Mutations in a Nanobody Designed Against a DUF503 Protein

The target is a DUF503 domain-containing protein from an Acidimicrobiia bacterium.

Target sequence: MDARALEVGLRLSNVHSLKAKRSVVRHVITDLHKAFPHIGIAEVDHQDQWQRATLGLALVAQRPGMLDRVTQEITRFLDRRPDVELLSIAAAYLDPEA

Starting nanobody, numbered sequentially rather than by an antibody scheme: QVQLQESGGGLVQPGGSLRLSCAASGSTVSNKYTGWYRQAPGKQREPVAISYKGDITNYAEPVKGRFTISRDNAQNKVYLQMNSLKPEDTAVYYCWLLESISSPPSWGQGTQVTVSS

In silico complex, binder last:
Amino acid sequence: MDARALEVGLRLSNVHSLKAKRSVVRHVITDLHKAFPHIGIAEVDHQDQWQRATLGLALVAQRPGMLDRVTQEITRFLDRRPDVELLSIAAAYLDPEA
Amino acid sequence: QVQLQESGGGLVQPGGSLRLSCAASGSTVSNKYTGWYRQAPGKQREPVAISYKGDITNYAEPVKGRFTISRDNAQNKVYLQMNSLKPEDTAVYYCWLLESISSPPSWGQGTQVTVSS
């Protein structure tokens, strides 16, 4: 088994208030949970900015190849959405020190 | 420089409970990535729990429902509450901390947990 933390940067270019942003982000998180029911996910930065959101994800899987596949599926899932633009995805690899 | 020290390991009978503690210095645990790995004799180190910025958690399948990761920001500690312990939980348990997504992890020295009748 292996673990990975992800940070996903999003832009919400058609959003004009924090209330509208929170609604879009909530829907994105809900849809991610439906598609990937075993991930931990929440908004972790830019909560006070209406055109930006950062999502944090916590993944645990049997092998690193499974983590790569799930990461790619999450990326494609977000890329397909018309309401957000995927700006970045960063991963923390939890490798023991040599 | 981040330093981590685990404690709370020991010998416990099957079905018992232990609470592991990880004291951090040189960095705060609030809003950081933290978690626990374990290593059984003759096996590779494996994940147990991950906590992302305090609010997001995930667990390895063999421990779901039995183990809970938590933290105390005021005391700068991370905990692993282990319930319903089984012999296969016997391992050295390591805590880890990342200051950011791009940082290499800091590891503790480990604490031994032995589950035996």
């Amino acid at each position: 088994m292996d673990a990975r933390a992800l940070e996903v940067g999003l832009r919400l270019s058609n959003v004009h208030s924090l209330k509208a942003k929170r609604s879009v982000v909530r829907h994105v998180i809900t849809d991610l949970h439906k598609a990937f029911p075993h991930i931990g996910i929440a908004e972790v930065d830019h909560q006070d900015q209406w055109q930006r959101a950062t999502l944090g994800l916590a993944l645990v899987a049997q092998r690193p190849g499974m983590l790569d596949r799930v990461t790619q599926e999450i990326t494609r899932f977000l890329d397909r959405r018309p309401d957000v633009e995927l700006l970045s995805i960063a991963a923390a690899y939890l490798d023991p020190e040599a | 420089q981040v330093q981590l020290q685990e404690s709370g390991g020991g010998l416990v009978q099957p079905g018992g409970s232990l609470r592991l503690s990880c004291a951090a210095s040189g960095s705060t645990v609030s809003n950081k990535y933290t978690g626990w790995y374990r290593q059984a004799p003759g096996k590779q180190r494996e994940p147990v729990a991950i906590s992302y910025k305090g609010d997001i958690t995930n667990y390895a399948e063999p421990v779901k429902g039995r183990f809970t990761i938590s933290r105390d920001n005021a005391q700068n500690k991370v905990y692993l509450q282990m319930n319903s312990l089984k012999p296969e939980d016997t391992a050295v348990y390591y805590c880890w901390l990342l200051e950011s997504i791009s940082s290499p992890p800091s590891w503790g020295q480990g604490t031994q947990v032995t589950v035996s009748s």

All structures and binding outcomes described here are computed, and none comes from an experiment.

Step 1. Relative to the starting design, Y52L in CDR2 makes the predicted interaction with the target stronger. The tyrosine hydrogen-bonds to target E7 and rests on V44, whereas leucine lies against the target strand formed by G56, L57 and A58. Binder I56 loses its contact with target G56. Glycine and alanine leave a strand surface exposed, and covering it with a compact nonpolar group seems worth more than the hydrogen bond. L52 is carried forward.

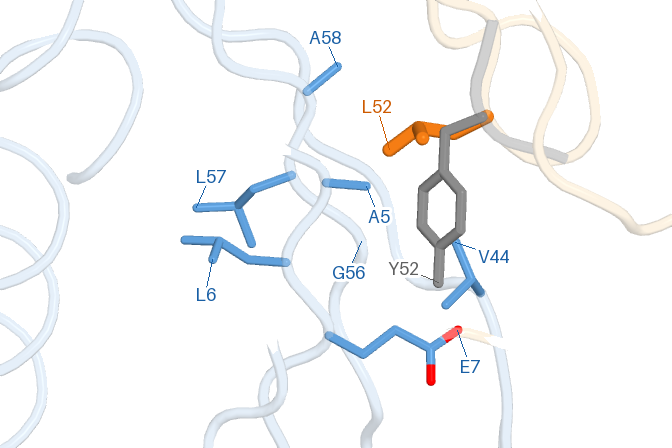
Y52L, with the old side chain in gray, the new one in orange, and target residues including E7, V44, G56, L57 and A58 in blue. These views use one predicted model apiece and draw its polar contacts as dashes; the description keeps to bonds found in a majority of the models.

Step 2. Owing to I56S, also in CDR2, the modelled complex strengthens. Isoleucine lies across target G40, I41 and A42, while serine hydrogen-bonds to the backbone of I41, and binder L52 now reaches I41 too. A small polar residue probably suits this accessible backbone and leaves room for the neighboring leucine. The mutation is retained, and the best design so far carries L52 and S56.

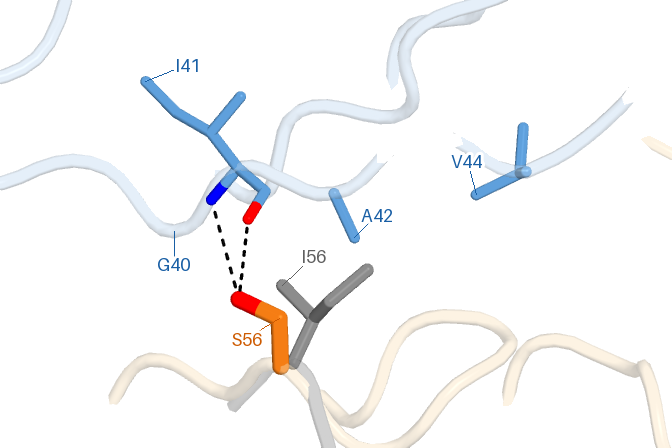
I56S beside target G40, I41, A42 and V44.

Step 3. Due to Y33P in CDR1, the predicted interaction is severely undermined. In the best design so far, the tyrosine contacts target A5 and E7 and hydrogen-bonds to E7; proline makes no lasting contact. The salt bridge from binder K53 to E7 also disappears, as do the contacts of binder L52 with target I41 and binder I101 with target L6. Proline lacks both reach and a hydrogen-bond donor, which probably explains the loss. Y33 stays.

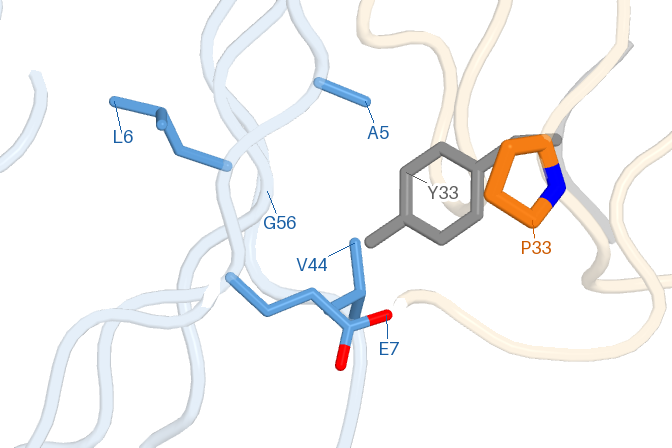
Y33P with target A5, L6, E7, V44 and G56.

Step 4. The Y33I variant looks, in the prediction, like a much worse binder than the best design so far. Isoleucine preserves the contact with target A5 but leaves E7, and the salt bridge between that glutamate and binder K53 is again lost. Nonpolar contact alone appears insufficient here, suggesting a need for a ring that can also donate a hydrogen bond. The mutation is discarded.

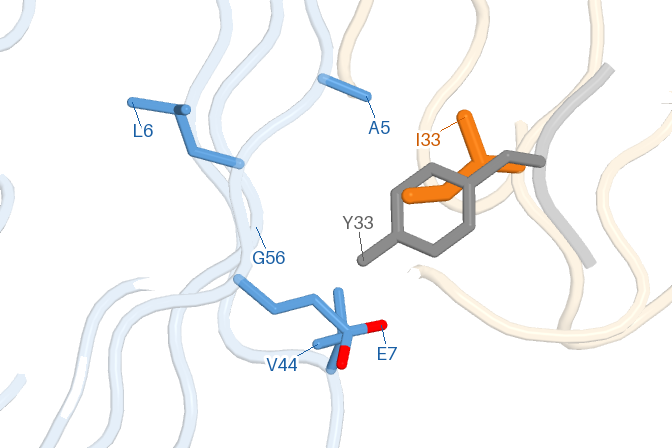
Y33I with target A5, L6, E7, V44 and G56.

Step 5. With S56L, the binder is predicted to hold the target less tightly. Leucine covers target G40, I41 and A42, as the original isoleucine did, and gives up the hydrogen bond to the I41 backbone. Binder L52 also leaves I41. In the framework, Y37 exchanges contact with target P96 for a hydrogen bond to the A3 backbone, and P47 reaches target V60. Both bulky aliphatic residues thus fare worse than serine, which is kept.

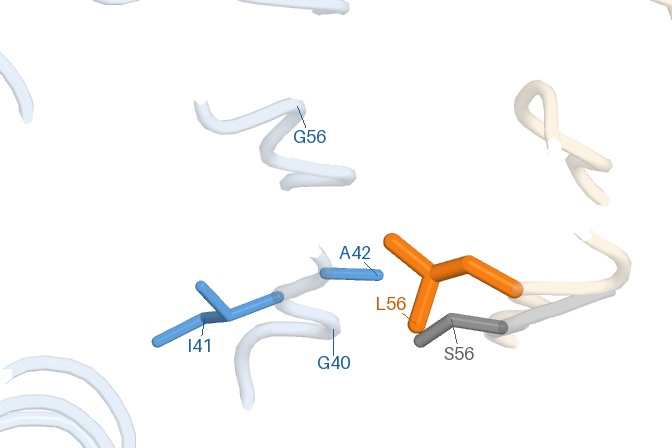
S56L beside target G40, I41, A42 and G56.

Step 6. Relative to the best design so far, L98M in CDR3 makes the computed interaction weaker. Methionine touches target A92 and L94 just as leucine does, although binder I101 loses target A91. A branched side chain may fit this nonpolar patch better than a flexible, linear one, but the contacts change too little to settle the matter. L98 remains.

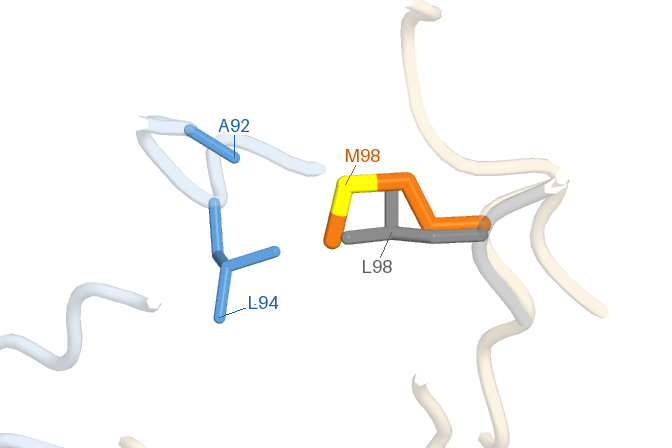
L98M with target A92 and L94.

Step 7. Owing to L52Y, which restores the starting residue in the presence of S56, the predicted complex weakens greatly. Leucine's contacts with target I41, G56, L57 and A58 give way to contact with V44 alone, and the original hydrogen bond to E7 does not return. As in step 1, the ring seems unable to settle where leucine fits. L52 is retained.

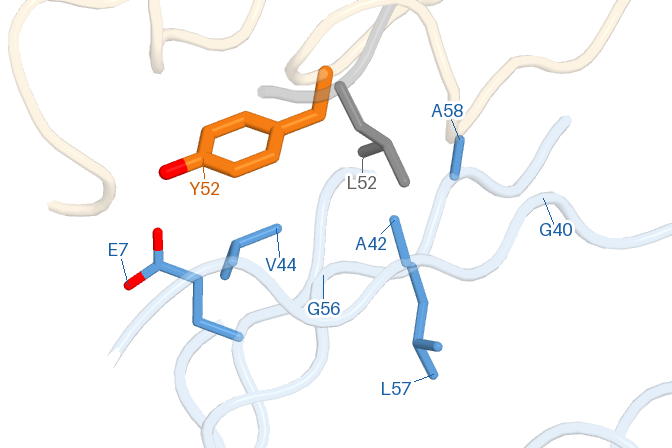
L52Y among target residues including E7, V44, G56, L57 and A58.

Step 8. Due to T57L in CDR2, the modelled interaction is undermined. The threonine only grazes target G40, and its replacement only grazes G40 and A58. Nearby, binder S56 gains contact with target A42, while binder L52 loses I41. The added nonpolar surface finds almost nothing to cover, and the cost may come from a shift in the loop. T57 stays.

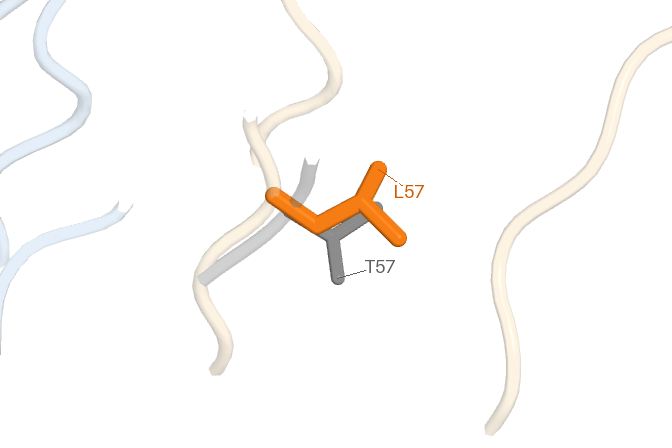
T57L, with no target residue close enough to be drawn.

Step 9. The L52N variant is predicted to be a far worse binder than the best design so far. Asparagine touches target G56 and hydrogen-bonds to its backbone, but abandons I41, L57 and A58. Binder Y33 gains a hydrogen bond to the target L6 backbone, and binder S56 settles against G40 and I41, without making up the deficit. Since asparagine is close to leucine in size, its polarity is the likely problem, and it is not adopted.

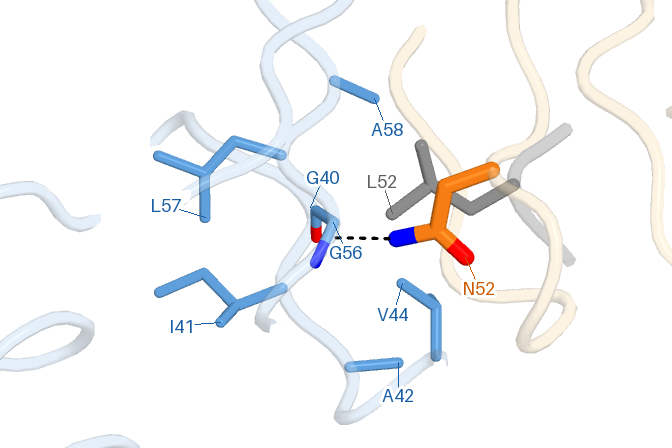
L52N among target residues including I41, G56, L57 and A58.

Step 10. With T57R, the binder appears in the model to bind less tightly. Arginine, like threonine, merely brushes target G40, and its positive charge finds no partner on the target. The contacts offer no explanation for the decline, and threonine is kept.

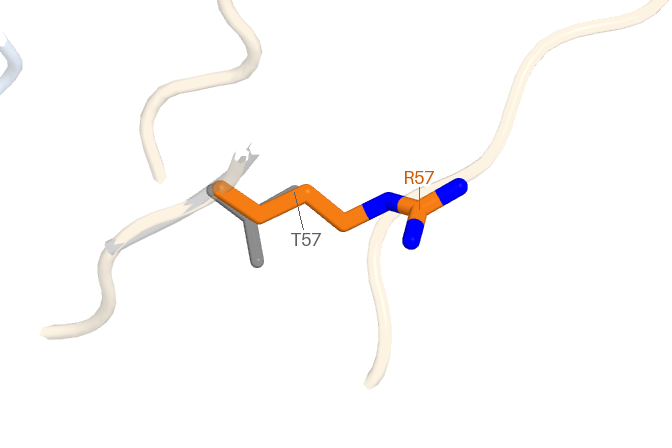
T57R, with no target residue near enough to appear.

Step 11. Relative to the best design so far, Y59I at the end of CDR2 weakens the predicted interaction. The tyrosine has only a glancing contact with target V60, and isoleucine has no persistent contact at all. The adjacent binder residue A60 also loses target M1. The ring may help position the framework that meets the target's N-terminus, and it is left in place.

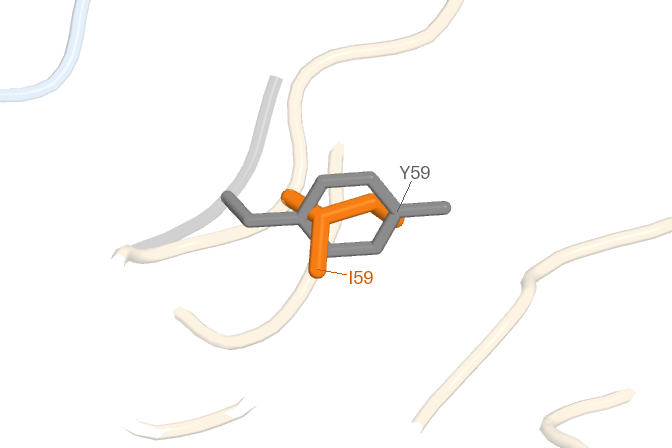
Y59I, with no target residue within drawing range.

Step 12. Owing to W96M in CDR3, the computed complex weakens sharply. Tryptophan rests against target L94, which methionine scarcely reaches. Binder Y37 loses its hydrogen bond to target D2 and its contact with target P96. New contacts in CDR2, from L52 to target G40 and A42 and from N58 to target I39, do not compensate. The broad indole probably supports both the target's C-terminal loop and the binder's own Y37, so W96 remains.

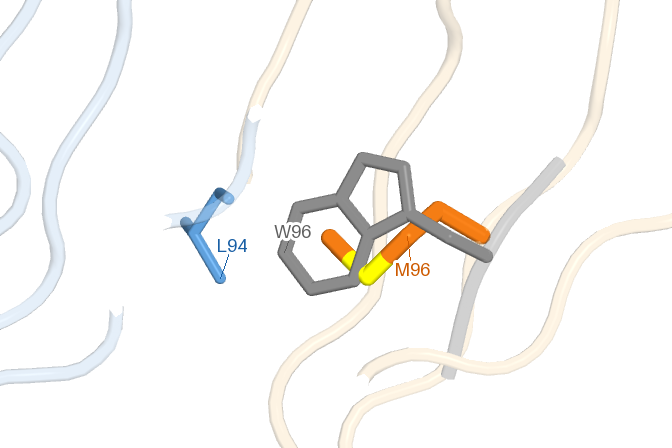
W96M beside target L94.

Step 13. Due to L98A, the predicted interaction is heavily undermined. Alanine is too short to maintain leucine's contacts with target A92 and L94. Binder Y37 also loses its hydrogen bond to target D2, while binder S56 gains contact with I41. Taken with the smaller penalty for methionine, this suggests that the patch needs nonpolar bulk first and the shape of leucine second. The mutation is discarded.

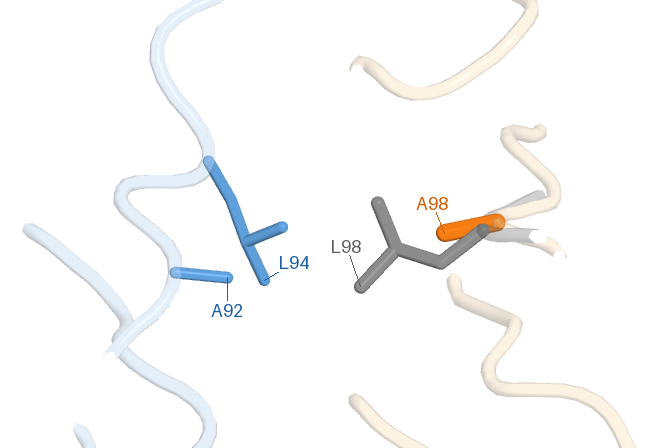
L98A with target A92 and L94.

Step 14. The L52D variant looks, by prediction, like a much poorer binder than the best design so far. Of leucine's partners on the target, aspartate keeps G56 and loses I41, L57 and A58. As with asparagine, binder Y33 gains a hydrogen bond to the target L6 backbone, and binder S56 meets G40 and I41. A carboxylate is costly to remove from water, but the neutral amide also fares badly, so lost nonpolar packing is the likelier common cause. L52 stays.

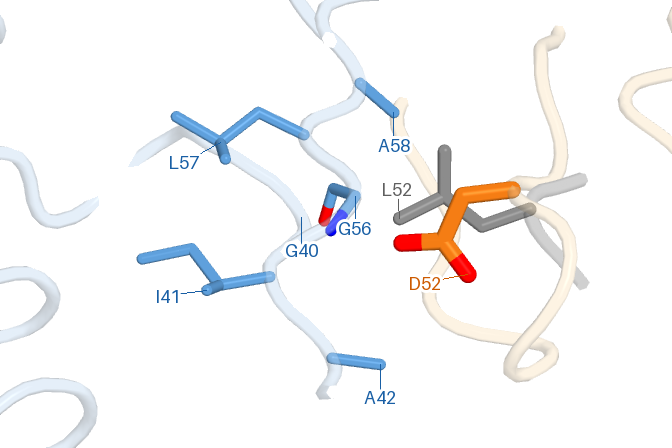
L52D among target residues including I41, G56, L57 and A58.

Step 15. With Y33W, the binder is predicted to bind the target more tightly. Tryptophan keeps tyrosine's contact with target A5 and its hydrogen bond to E7, and extends over target G56, L57 and A58. Binder L52 moves from target I41, G56 and L57 to V44. Binder I50 also gains target R4, and binder D55 forms a backbone-to-backbone hydrogen bond with I41. The indole seems to combine a donor for the glutamate with broad coverage of the strand. W33 joins L52 and S56 in the best design so far.

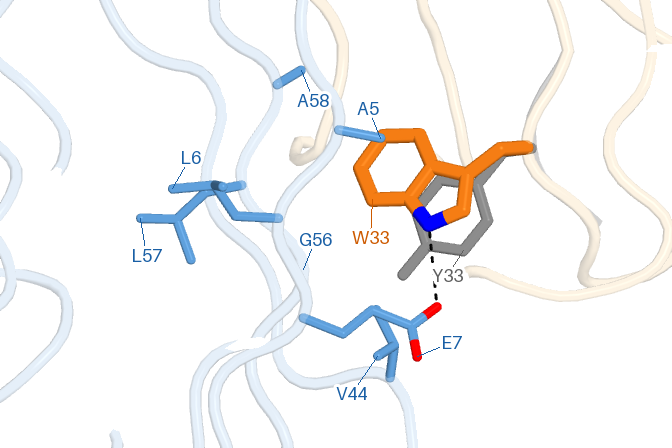
Y33W with target residues including A5, E7, G56, L57 and A58.

Step 16. Relative to this new design, T57W makes the modelled interaction weaker. Threonine skims target G40 and A58, and tryptophan, despite its size, skims only G40. Binder L52 regains target G56 and binder S56 hydrogen-bonds to the I41 backbone, but the contacts gained by binder I50 and D55 in step 15 are lost. Enlarging this peripheral residue seems to rearrange its neighbors without adding useful surface. T57 is kept.

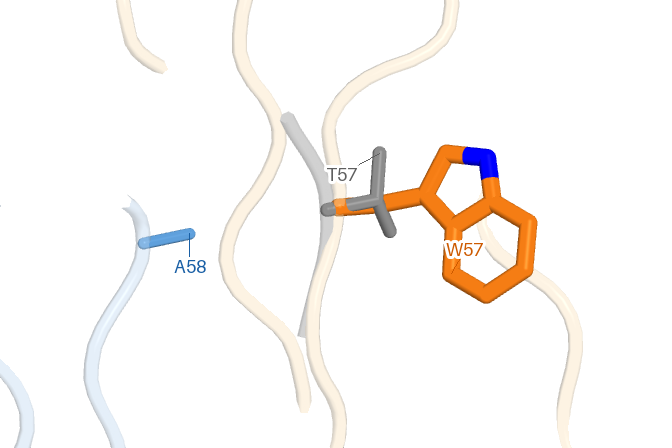
T57W near target A58.

Step 17. With I101L in CDR3, the predicted complex stays about as stable as before. Isoleucine spans target A5, E7, A90, A91 and A92, and leucine keeps E7, A90 and A92. Elsewhere, binder K53 gains a hydrogen bond to the target V44 backbone, and binder S56 trades target I41 for G56. This alanine-rich surface appears to accept either branched side chain. In the absence of a clear gain, I101 stays.

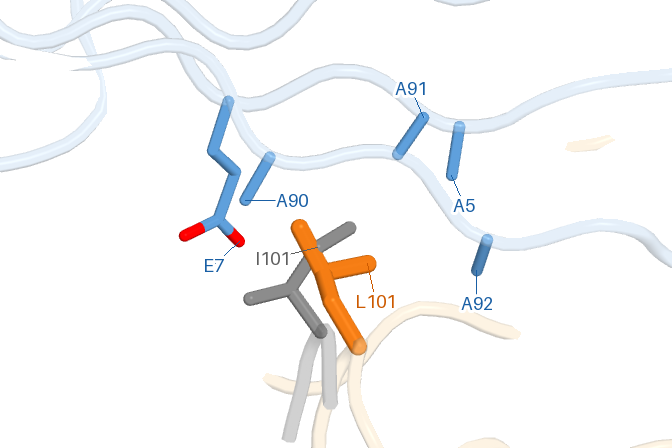
I101L over target A5, E7, A90, A91 and A92.

Step 18. Due to I101P, the computed interaction is greatly undermined. Proline touches only target E7, uncovering A5 and the strand from A90 to A92. The contacts of binder I50 with target A3 and R4 are lost, as is the backbone bond from binder D55 to I41, although L52 regains target G56 and S56 bonds to the I41 backbone. Proline probably lacks the reach shared by isoleucine and leucine, and may also distort CDR3. It is not adopted.

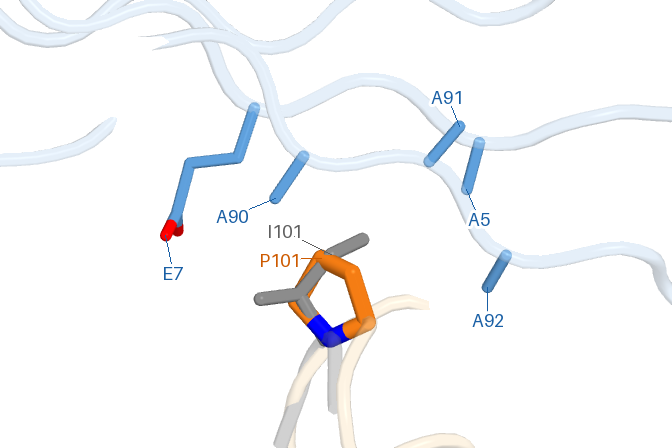
I101P over target A5, E7, A90, A91 and A92.

Step 19. The I50E variant, altered in CDR2, is predicted to be a far worse binder than the best design so far. Isoleucine lies against target A3, R4, A5 and A58. With glutamate, the complex cannot be placed with confidence, so its contacts are unknown. A plausible inference is that a buried charge is incompatible with these alanines, even with R4 nearby. I50 is retained.

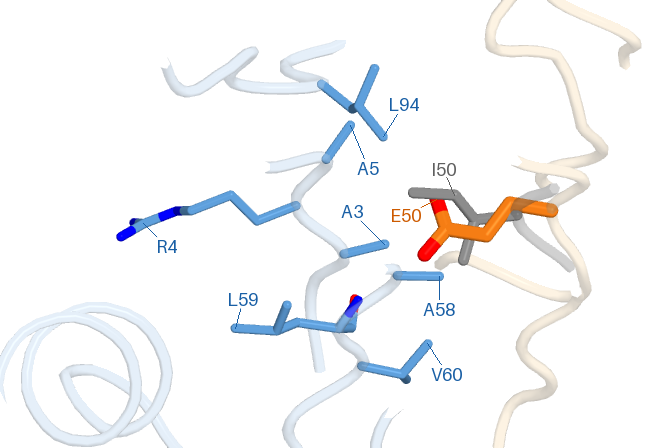
I50E laid onto the earlier design's pose, with target residues including A3, R4, A5 and A58.

The best design overall is that of step 15, which carries Y33W, Y52L and I56S. It is predicted to bind far better than the starting nanobody, and its interface is modelled with confidence.

Final sequence: QVQLQESGGGLVQPGGSLRLSCAASGSTVSNKWTGWYRQAPGKQREPVAISLKGDSTNYAEPVKGRFTISRDNAQNKVYLQMNSLKPEDTAVYYCWLLESISSPPSWGQGTQVTVSS

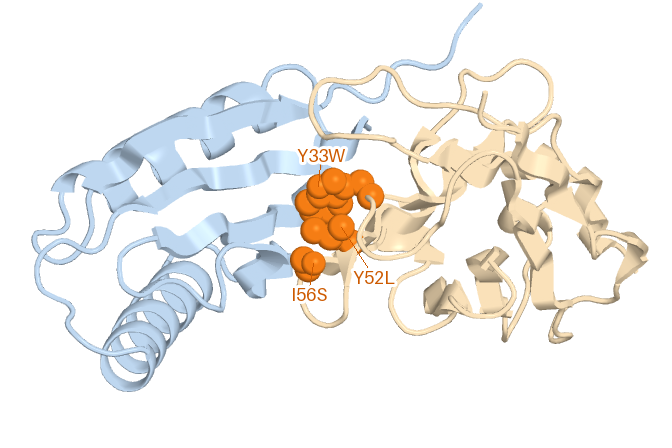
The whole final complex, with the target in pale blue, the binder in pale orange, and the side chains that differ from the start as orange spheres.

Against this target, the predictions favor nonpolar coverage of strands rich in alanine and glycine, with a few well-placed hydrogen bonds. Binder position 33 does best with a large aromatic donor, tryptophan above tyrosine, which covers target A5 and bonds to E7. Beside it, isoleucine at 50 covers target A3, A5 and A58. Leucine is preferred at 52, although it was compared with alternatives only before W33 shifted it toward target V44. Position 56 favors a small polar residue next to target I41.

In CDR3, the predictions favor tryptophan at 96 against target L94, and isoleucine or leucine at 101 over target A90 and A92. Leucine is preferred at 98, though its contacts with A92 and L94 are not evident in the final model. Binder N58 bonds to the backbone of target H38 and A58, and framework residues including Y37, P47 and W107 hold the target's termini, but none of these was varied.

The predictions disfavor charge at binder position 50, polar or aromatic residues at 52, bulky aliphatic residues at 56, proline at 33 or 101, and smaller side chains at 33, 96 or 98. They also favor leaving T57 and Y59 alone, since every replacement tried lowers predicted binding even though these residues hardly meet the target.